The target is an acyl carrier protein from Parasphingorhabdus, or possibly one domain of it.

Target sequence: MMNDKFNEELADTMEIEVSQLTKDYELEESENWDSMTIVTTIALIDEHFGKSIDGEKLADCKTLGDIYGLIEAS

Starting binder, a nanobody numbered sequentially along its chain: EVQLVESGGGLVQPGGSLRLSCAASGRTDSIVIMAWFRQAPGQEREFVAGIDLKYGIKLYADSVRGRFTNSRDNSKNTLYLQMNSLRAEDTAVYYCAALVRLTPTLPNHPSIYDYWGQGTLVTVSS

Structure prediction before any mutation:
Amino acid sequence: MMNDKFNEELADTMEIEVSQLTKDYELEESENWDSMTIVTTIALIDEHFGKSIDGEKLADCKTLGDIYGLIEAS
Amino acid sequence: EVQLVESGGGLVQPGGSLRLSCAASGRTDSIVIMAWFRQAPGQEREFVAGIDLKYGIKLYADSVRGRFTNSRDNSKNTLYLQMNSLRAEDTAVYYCAALVRLTPTLPNHPSIYDYWGQGTLVTVSS
């Protein structure tokens, strides 16, 4: 199950509406999925899930669903 | 406590280059991001470049991308900023900053940084 608070904060970071952040949302097609937002997302994942994830693996994610898969694998 | 000391500022002509250094001391093992900001007279501090020390993620403001390169030495206690193709609008006091805990706020916001150097002046003028 996706985490509503995490999705809201991620959408704010990426400057998009949270309604756009479906499991299939394409991260790399966003103008705002870059090094700056990736570093911030590492912090968000630690805050909301208590997990420390590899930034290189996060940068390789293609969709929001990939991010959640990485979080669960941690 | 972390102390940051910048050096390398000076007067340079347009098109020239400078290399800034930021030496960190004290509890440097606590630092997660080191960054450069700059401030021109009458303006707010502006993010220039940064590096995440755990994963090596390099960050650049759009205005300097392709002209400035940040790097660090093997000890991870010194951050460098190589500034090439300098322009008059790059004239500013350059500050080194350190963040000791990642936050969900974008790292280009100066308000999240815990420690600051006193700055080094870069003047780009004919």

All structures and binding outcomes here are computational predictions, and none has been measured.

The first candidate made the substitution Leu106Arg in the binder's CDR3. In terms of predicted binding, it was neither a gain nor a loss. Leucine had packed against the target's Met36 and Thr37. Arginine kept Met36, hydrogen-bonded to Thr37 and the Asn32 backbone, and formed a salt bridge with Asp34. Meanwhile, the binder's Lys54 and Tyr55 lost hydrogen bonds, perhaps cancelling the benefit. The starting design remained the running best.

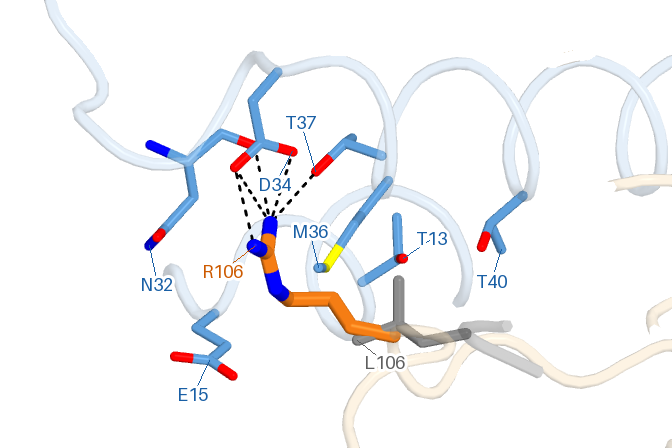
Leu106Arg near target Asn32, Asp34, Met36 and Thr37, with the old side chain gray, the new one orange and target residues blue. These views use one predicted model apiece and draw its polar contacts as dashes; some don't hold up in repeat predictions, and the text doesn't count them.

The next candidate combined Tyr55Leu and Ile57Val in CDR2 with Pro107Ile in CDR3. According to the model, this decreased binding, and the set was dropped. The original residues had covered the target's Ser35, Met36, Val39, Ile42 and Asp54, with the tyrosine also hydrogen-bonding to the Ile53 backbone. Smaller CDR2 side chains may have covered less, but the variant could not be placed reliably.

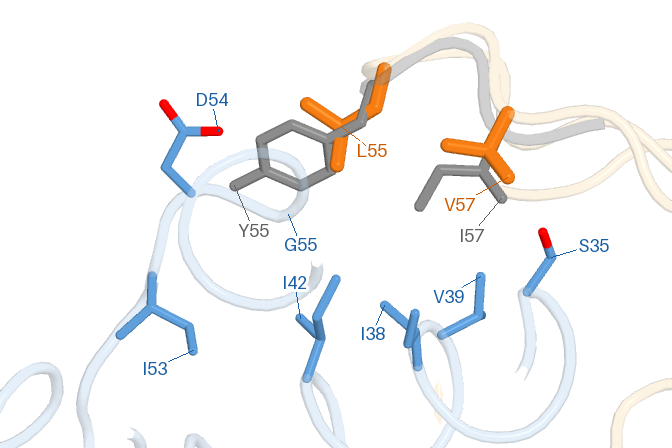
Tyr55Leu and Ile57Val laid onto the earlier pose, near target Ser35, Val39, Ile42 and Asp54.

A variant with Asp52Lys, Tyr55Thr and Leu106Met was predicted to engage the target less strongly than the running best. It reversed a charge at the edge of the target's Val39, removed the ring lying on its Ile42, and put a more flexible chain where leucine had met Met36. With no trustworthy structure of the complex, the cause remained open, and nothing was kept.

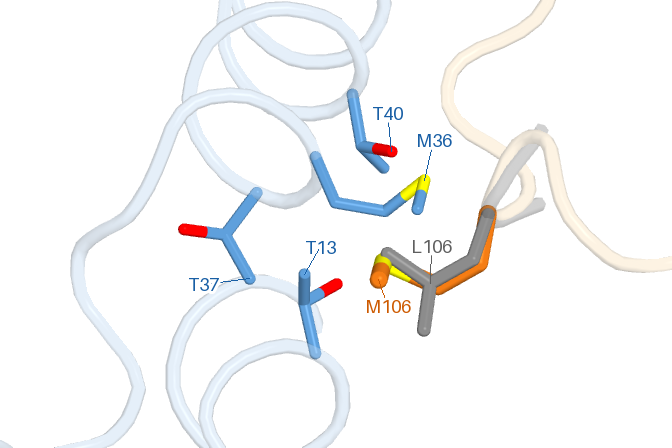
Leu106Met laid onto the earlier pose, near target Thr13, Met36, Thr37 and Thr40.

Pairing Val32Arg in CDR1 with Leu106Arg made a better predicted binder, which became the running best. Valine had made no lasting contact, and Arg32 only grazed the target's Ile42. Arg106 packed on the target's Met36 and hydrogen-bonded to Thr37 and the Thr13 backbone, while the binder's Leu102 settled against Val39 and Ile42. Since Leu106Arg alone had been neutral, Arg32 presumably mattered, alone or in partnership, perhaps because positive charge suits this acidic target.

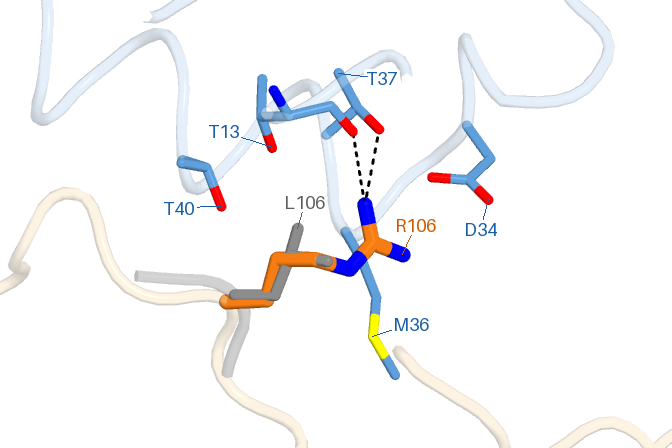
Leu106Arg near target Thr13, Asp34, Met36 and Thr37.

Ile57Leu, in CDR2, was a step backward in predicted binding and was set aside. Isoleucine had touched the target's Ser35 and Val39, but leucine held only Val39, and the binder's Leu102 lost the target's Ile42. The two side chains differ only in where they branch, so shape probably explained the poorer fit in this pose.

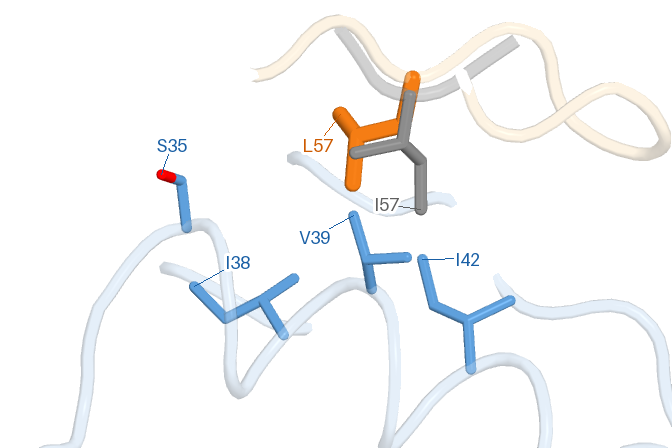
Ile57Leu near target Ser35, Val39 and Ile42, with the old binder laid onto the new pose.

According to the model, Leu99Tyr in CDR3 sharply decreased binding, and it was not kept. Leucine had made no steady contact with the target, and the variant had no dependable binding orientation. The contacts offered no explanation, though a larger ring might have disturbed the loop.

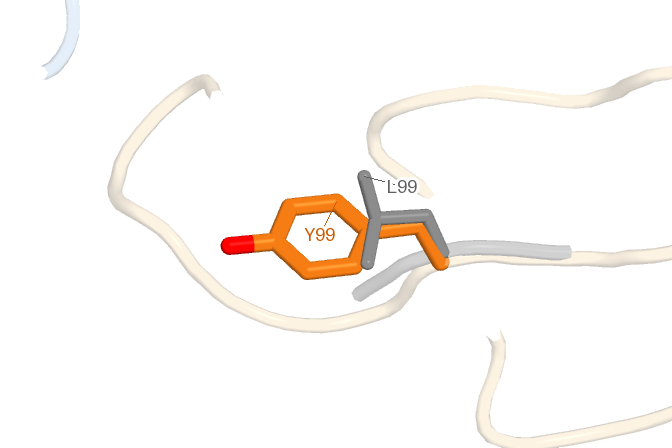
Leu99Tyr laid onto the earlier pose, with no target residue close enough to draw.

The candidate carrying Asp52Phe, Pro104Leu and Asn108Asp was predicted to engage the target more strongly and became the running best. Where aspartate had only brushed the target's Val39, Phe52 packed on Thr40 and Ala43. Leu104 kept proline's contact with the target's Leu44 and reached Glu47, while Asp108 stayed on Met36.

The binding pose also shifted. The binder's Arg32 and Lys54 formed salt bridges with the target's Glu47, and its Tyr55 left Ile42 and Ile53 for Asp46. More nonpolar coverage of the helix and better charge pairing plausibly helped, but no single substitution could be credited.

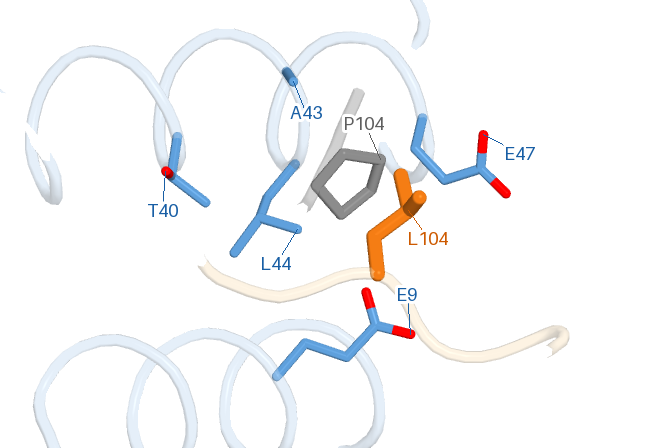
Pro104Leu near target Glu9, Thr40, Ala43, Leu44 and Glu47.

Ile57Leu was then tried on this new background. It made a better predicted binder and was carried forward. The binder's position 57 now faced the target's Ile42 and Ala43, and either side chain packed on both, but with leucine the binder's Tyr55 also reached Ala43. Leucine's shape apparently suited this patch better than the earlier one around Ser35 and Val39.

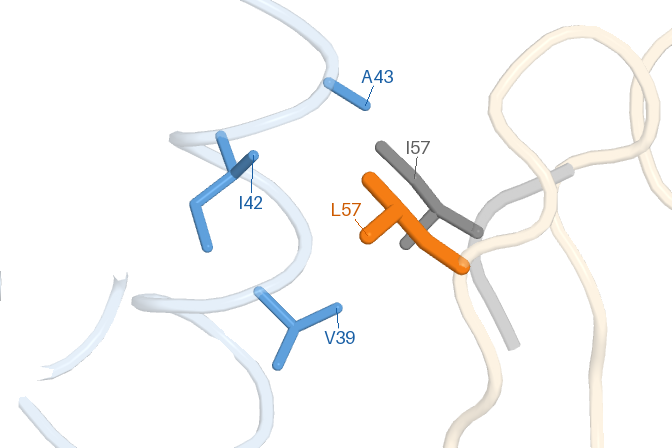
Ile57Leu near target Val39, Ile42 and Ala43.

In terms of predicted binding, Leu102Thr, Leu104Ile and Thr105Pro together were a large step backward, and the running best stood. The binder's position 102 was out of steady contact before and after, and Ile104 touched the target's Ala43 and Leu44 as well as Glu47. However, proline lost threonine's hydrogen bond to the target's Asp12, while the binder's Tyr55 loosened from Glu47 and its Arg106 left Met36. Those losses may have outweighed the added packing.

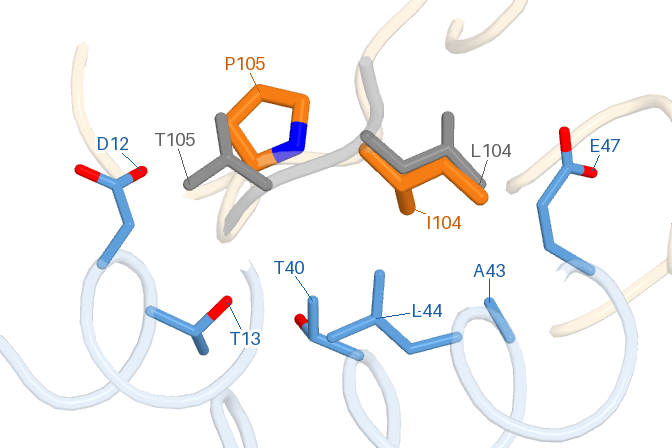
Leu104Ile and Thr105Pro near target Asp12, Thr40, Ala43, Leu44 and Glu47.

According to the model, Tyr55Val, Leu57Ile and Leu59Ile greatly decreased binding, so all were discarded. Valine still touched the target's Ala43 and Asp46 but lost tyrosine's packing and hydrogen bonds with Glu47. Ile57 traded the target's Ala43 for Val39, and Ile59 kept Met36 and Val39. Losing the tyrosine was a plausible cause, though isoleucine at 57 had already proved less favorable in this pose.

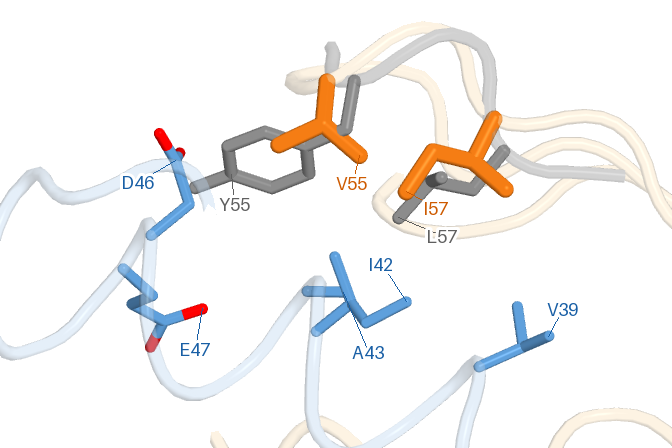
Tyr55Val and Leu57Ile near target Val39, Ile42, Ala43, Asp46 and Glu47.

Leu99Tyr came up again, and the variant was predicted to engage the target more strongly, making it the running best. Neither side chain made steady target contact, but the binder's Leu104 gained packing on the target's Ala43. The effect was probably indirect, through the shape of CDR3, and its reversal from the earlier attempt suggested a dependence on the intervening substitutions.

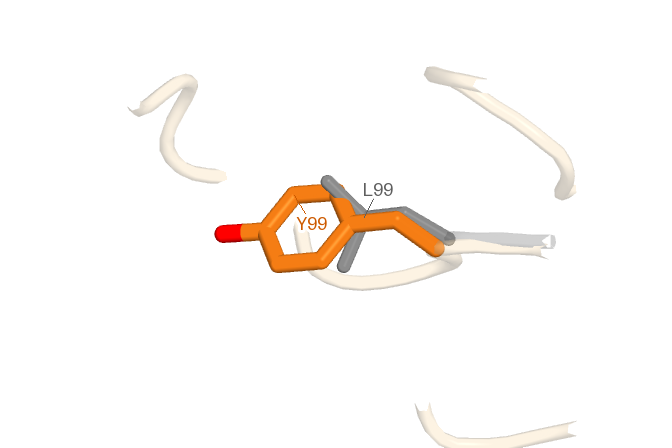
Leu99Tyr, with no target residue close enough to draw.

Relative to the running best, Pro107Gly made a poorer predicted binder, so proline stayed. Its ring had packed on the target's Met36, which glycine hardly reached. Glycine also frees the backbone, so the loop may have lost rigidity along with nonpolar contact.

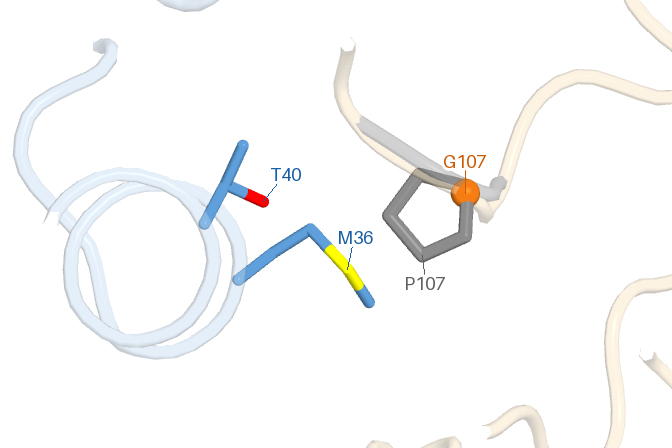
Pro107Gly near target Met36 and Thr40.

Leu102Pro, Arg106Asn and Pro107Ala together were a step backward in predicted binding and were not retained. The binder's position 102 remained marginal. Asn106 kept the target's Met36 and Thr13 backbone and added a hydrogen bond to Thr40, but lacked arginine's salt bridge to Glu15. Ala107 only skimmed Met36. The binder's Thr105 and His109 also lost hydrogen bonds to the target's Asp12 and Glu15, suggesting a looser hold on this acidic edge.

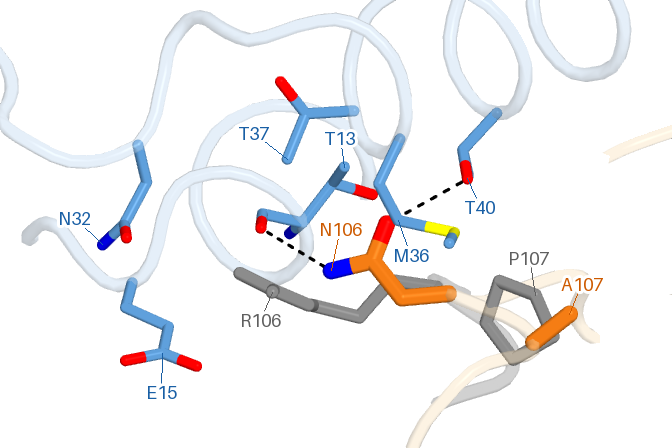
Arg106Asn and Pro107Ala near target Thr13, Glu15, Met36 and Thr40.

According to the model, Tyr55Arg, Leu102Arg and Thr105Leu decreased binding, leaving the running best unchanged. Arg55 made a salt bridge with the target's Asp46 and a hydrogen bond to its Ser52, but gave up Ala43 and Glu47. Arg102 found no steady partner, and Leu105 lost threonine's hydrogen bond to the target's Asp12. Extra positive charge apparently could not replace those specific contacts.

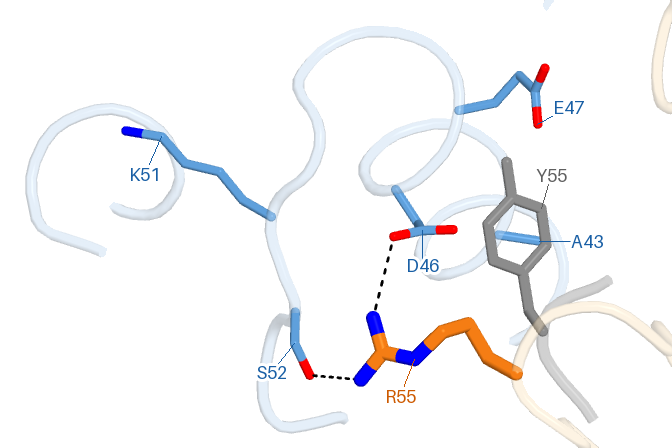
Tyr55Arg near target Ala43, Asp46, Glu47 and Ser52.

The variant with Lys54Phe, Leu104Ser and Arg106Trp was predicted to engage the target far less strongly and was dropped. It removed positive charges near the target's Glu47 and Glu15, along with the leucine that had covered Ala43. Any of these might have hurt, but the modelled placement was too uncertain to show new contacts.

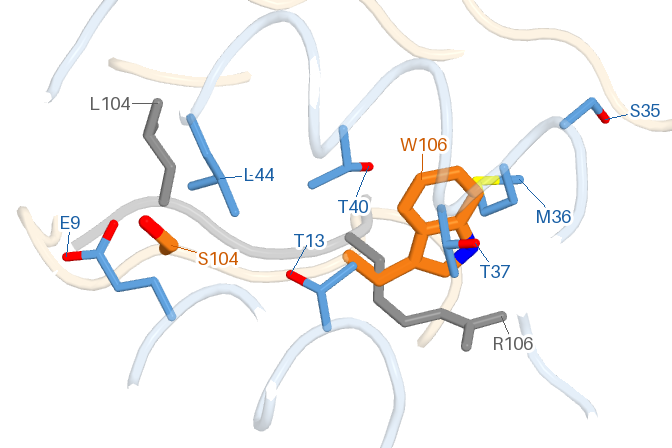
Arg106Trp and Leu104Ser laid onto the earlier pose, near target Glu9, Thr13, Met36, Thr40 and Leu44.

Leu104Phe on its own made a much poorer predicted binder, and leucine was retained. Phenylalanine kept the target's Glu47 but exchanged Ala43 for Leu44. That modest change did not fully explain the size of the drop, though a rigid ring may have fitted the helix surface poorly.

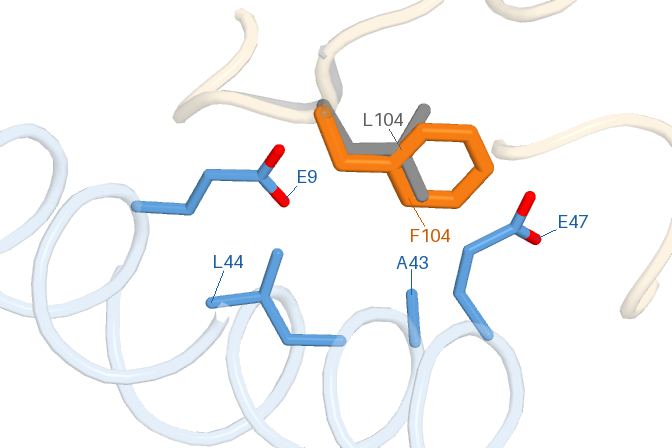
Leu104Phe near target Glu9, Ala43, Leu44 and Glu47.

In terms of predicted binding, Leu104Trp was a large step backward and was also discarded. Tryptophan kept the target's Ala43 and Glu47 and added Leu44, yet the binder's Tyr55 lost its packing and hydrogen bonds with Glu47. Together with the phenylalanine result, this suggested that aromatic bulk did not suit the position, even when it touched more of the target.

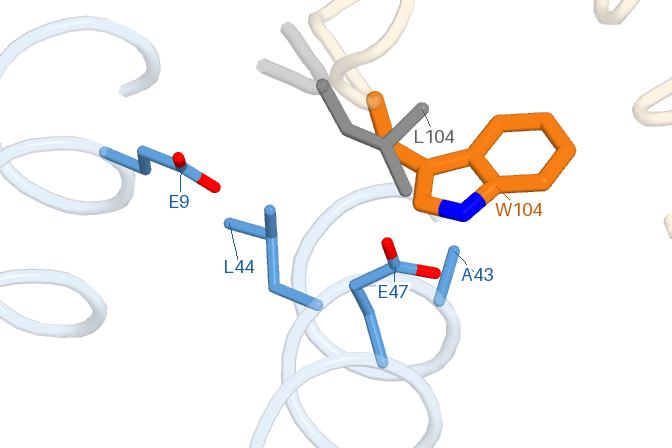
Leu104Trp near target Glu9, Ala43, Leu44 and Glu47.

According to the model, Asp108Ser in CDR3 decreased binding, so aspartate stayed. Both side chains packed on the target's Met36, but the binder's Arg106 moved from the target's Thr13 backbone and Glu15 to Asp34 and Thr37. Aspartate may have helped orient that arginine.

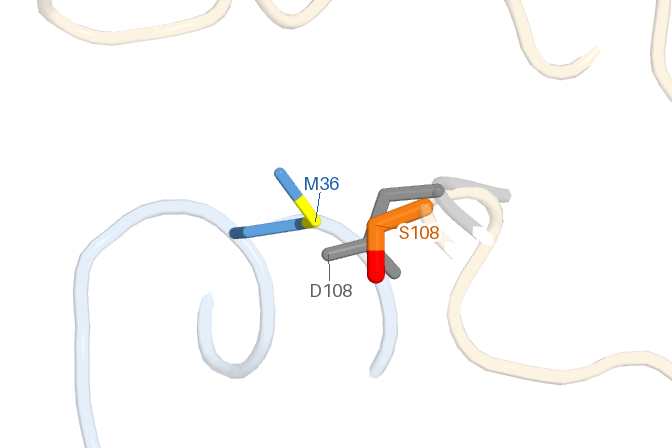
Asp108Ser beside target Met36.

The best design overall carried Val32Arg, Asp52Phe, Ile57Leu, Leu99Tyr, Pro104Leu, Leu106Arg and Asn108Asp. It was predicted to bind far better than the starting nanobody, with a confidently modelled interface.

Final sequence: EVQLVESGGGLVQPGGSLRLSCAASGRTDSIRIMAWFRQAPGQEREFVAGIFLKYGLKLYADSVRGRFTNSRDNSKNTLYLQMNSLRAEDTAVYYCAAYVRLTLTRPDHPSIYDYWGQGTLVTVSS

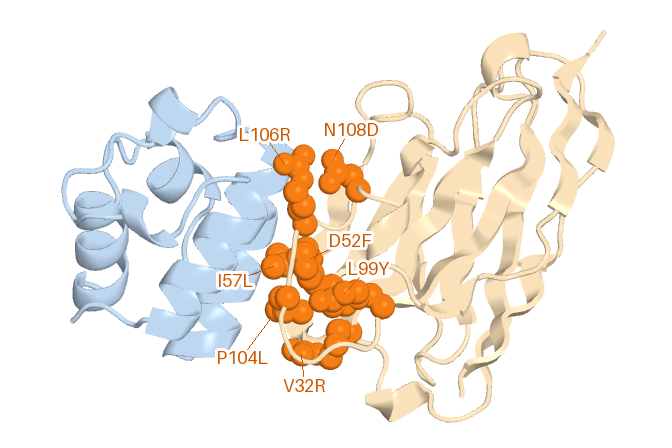
The whole final complex, with the target pale blue, the binder pale orange and side chains that differ from the start as orange spheres.

For this target, the predictions favor nonpolar coverage of the helix from Met36 to Ala43. The binder's Phe47, Leu59 and Pro107 gathered around the target's Met36, while Phe52 covered Thr40 and Ala43, Leu57 covered Ile42 and Ala43, and Leu104 lay across Ala43 and Glu47.

They also favor well-placed polar partners for the flanking acids. On one side, the binder's Arg32 and Tyr55 held the target's Glu47. On the other, the binder's Thr105 met Asp12, and its Arg106 and His109 met Glu15. Aspartate at binder position 108 and tyrosine at 99 seemed to help indirectly.

The predictions argue against aromatic rings at binder position 104, glycine at 107 and serine at 108. Replacing Tyr55 or Thr105 also went badly, although always alongside other changes. Finally, the preferences for Leu57 and Tyr99 appeared only after the pose had shifted, so they should not be assumed to hold in a different one.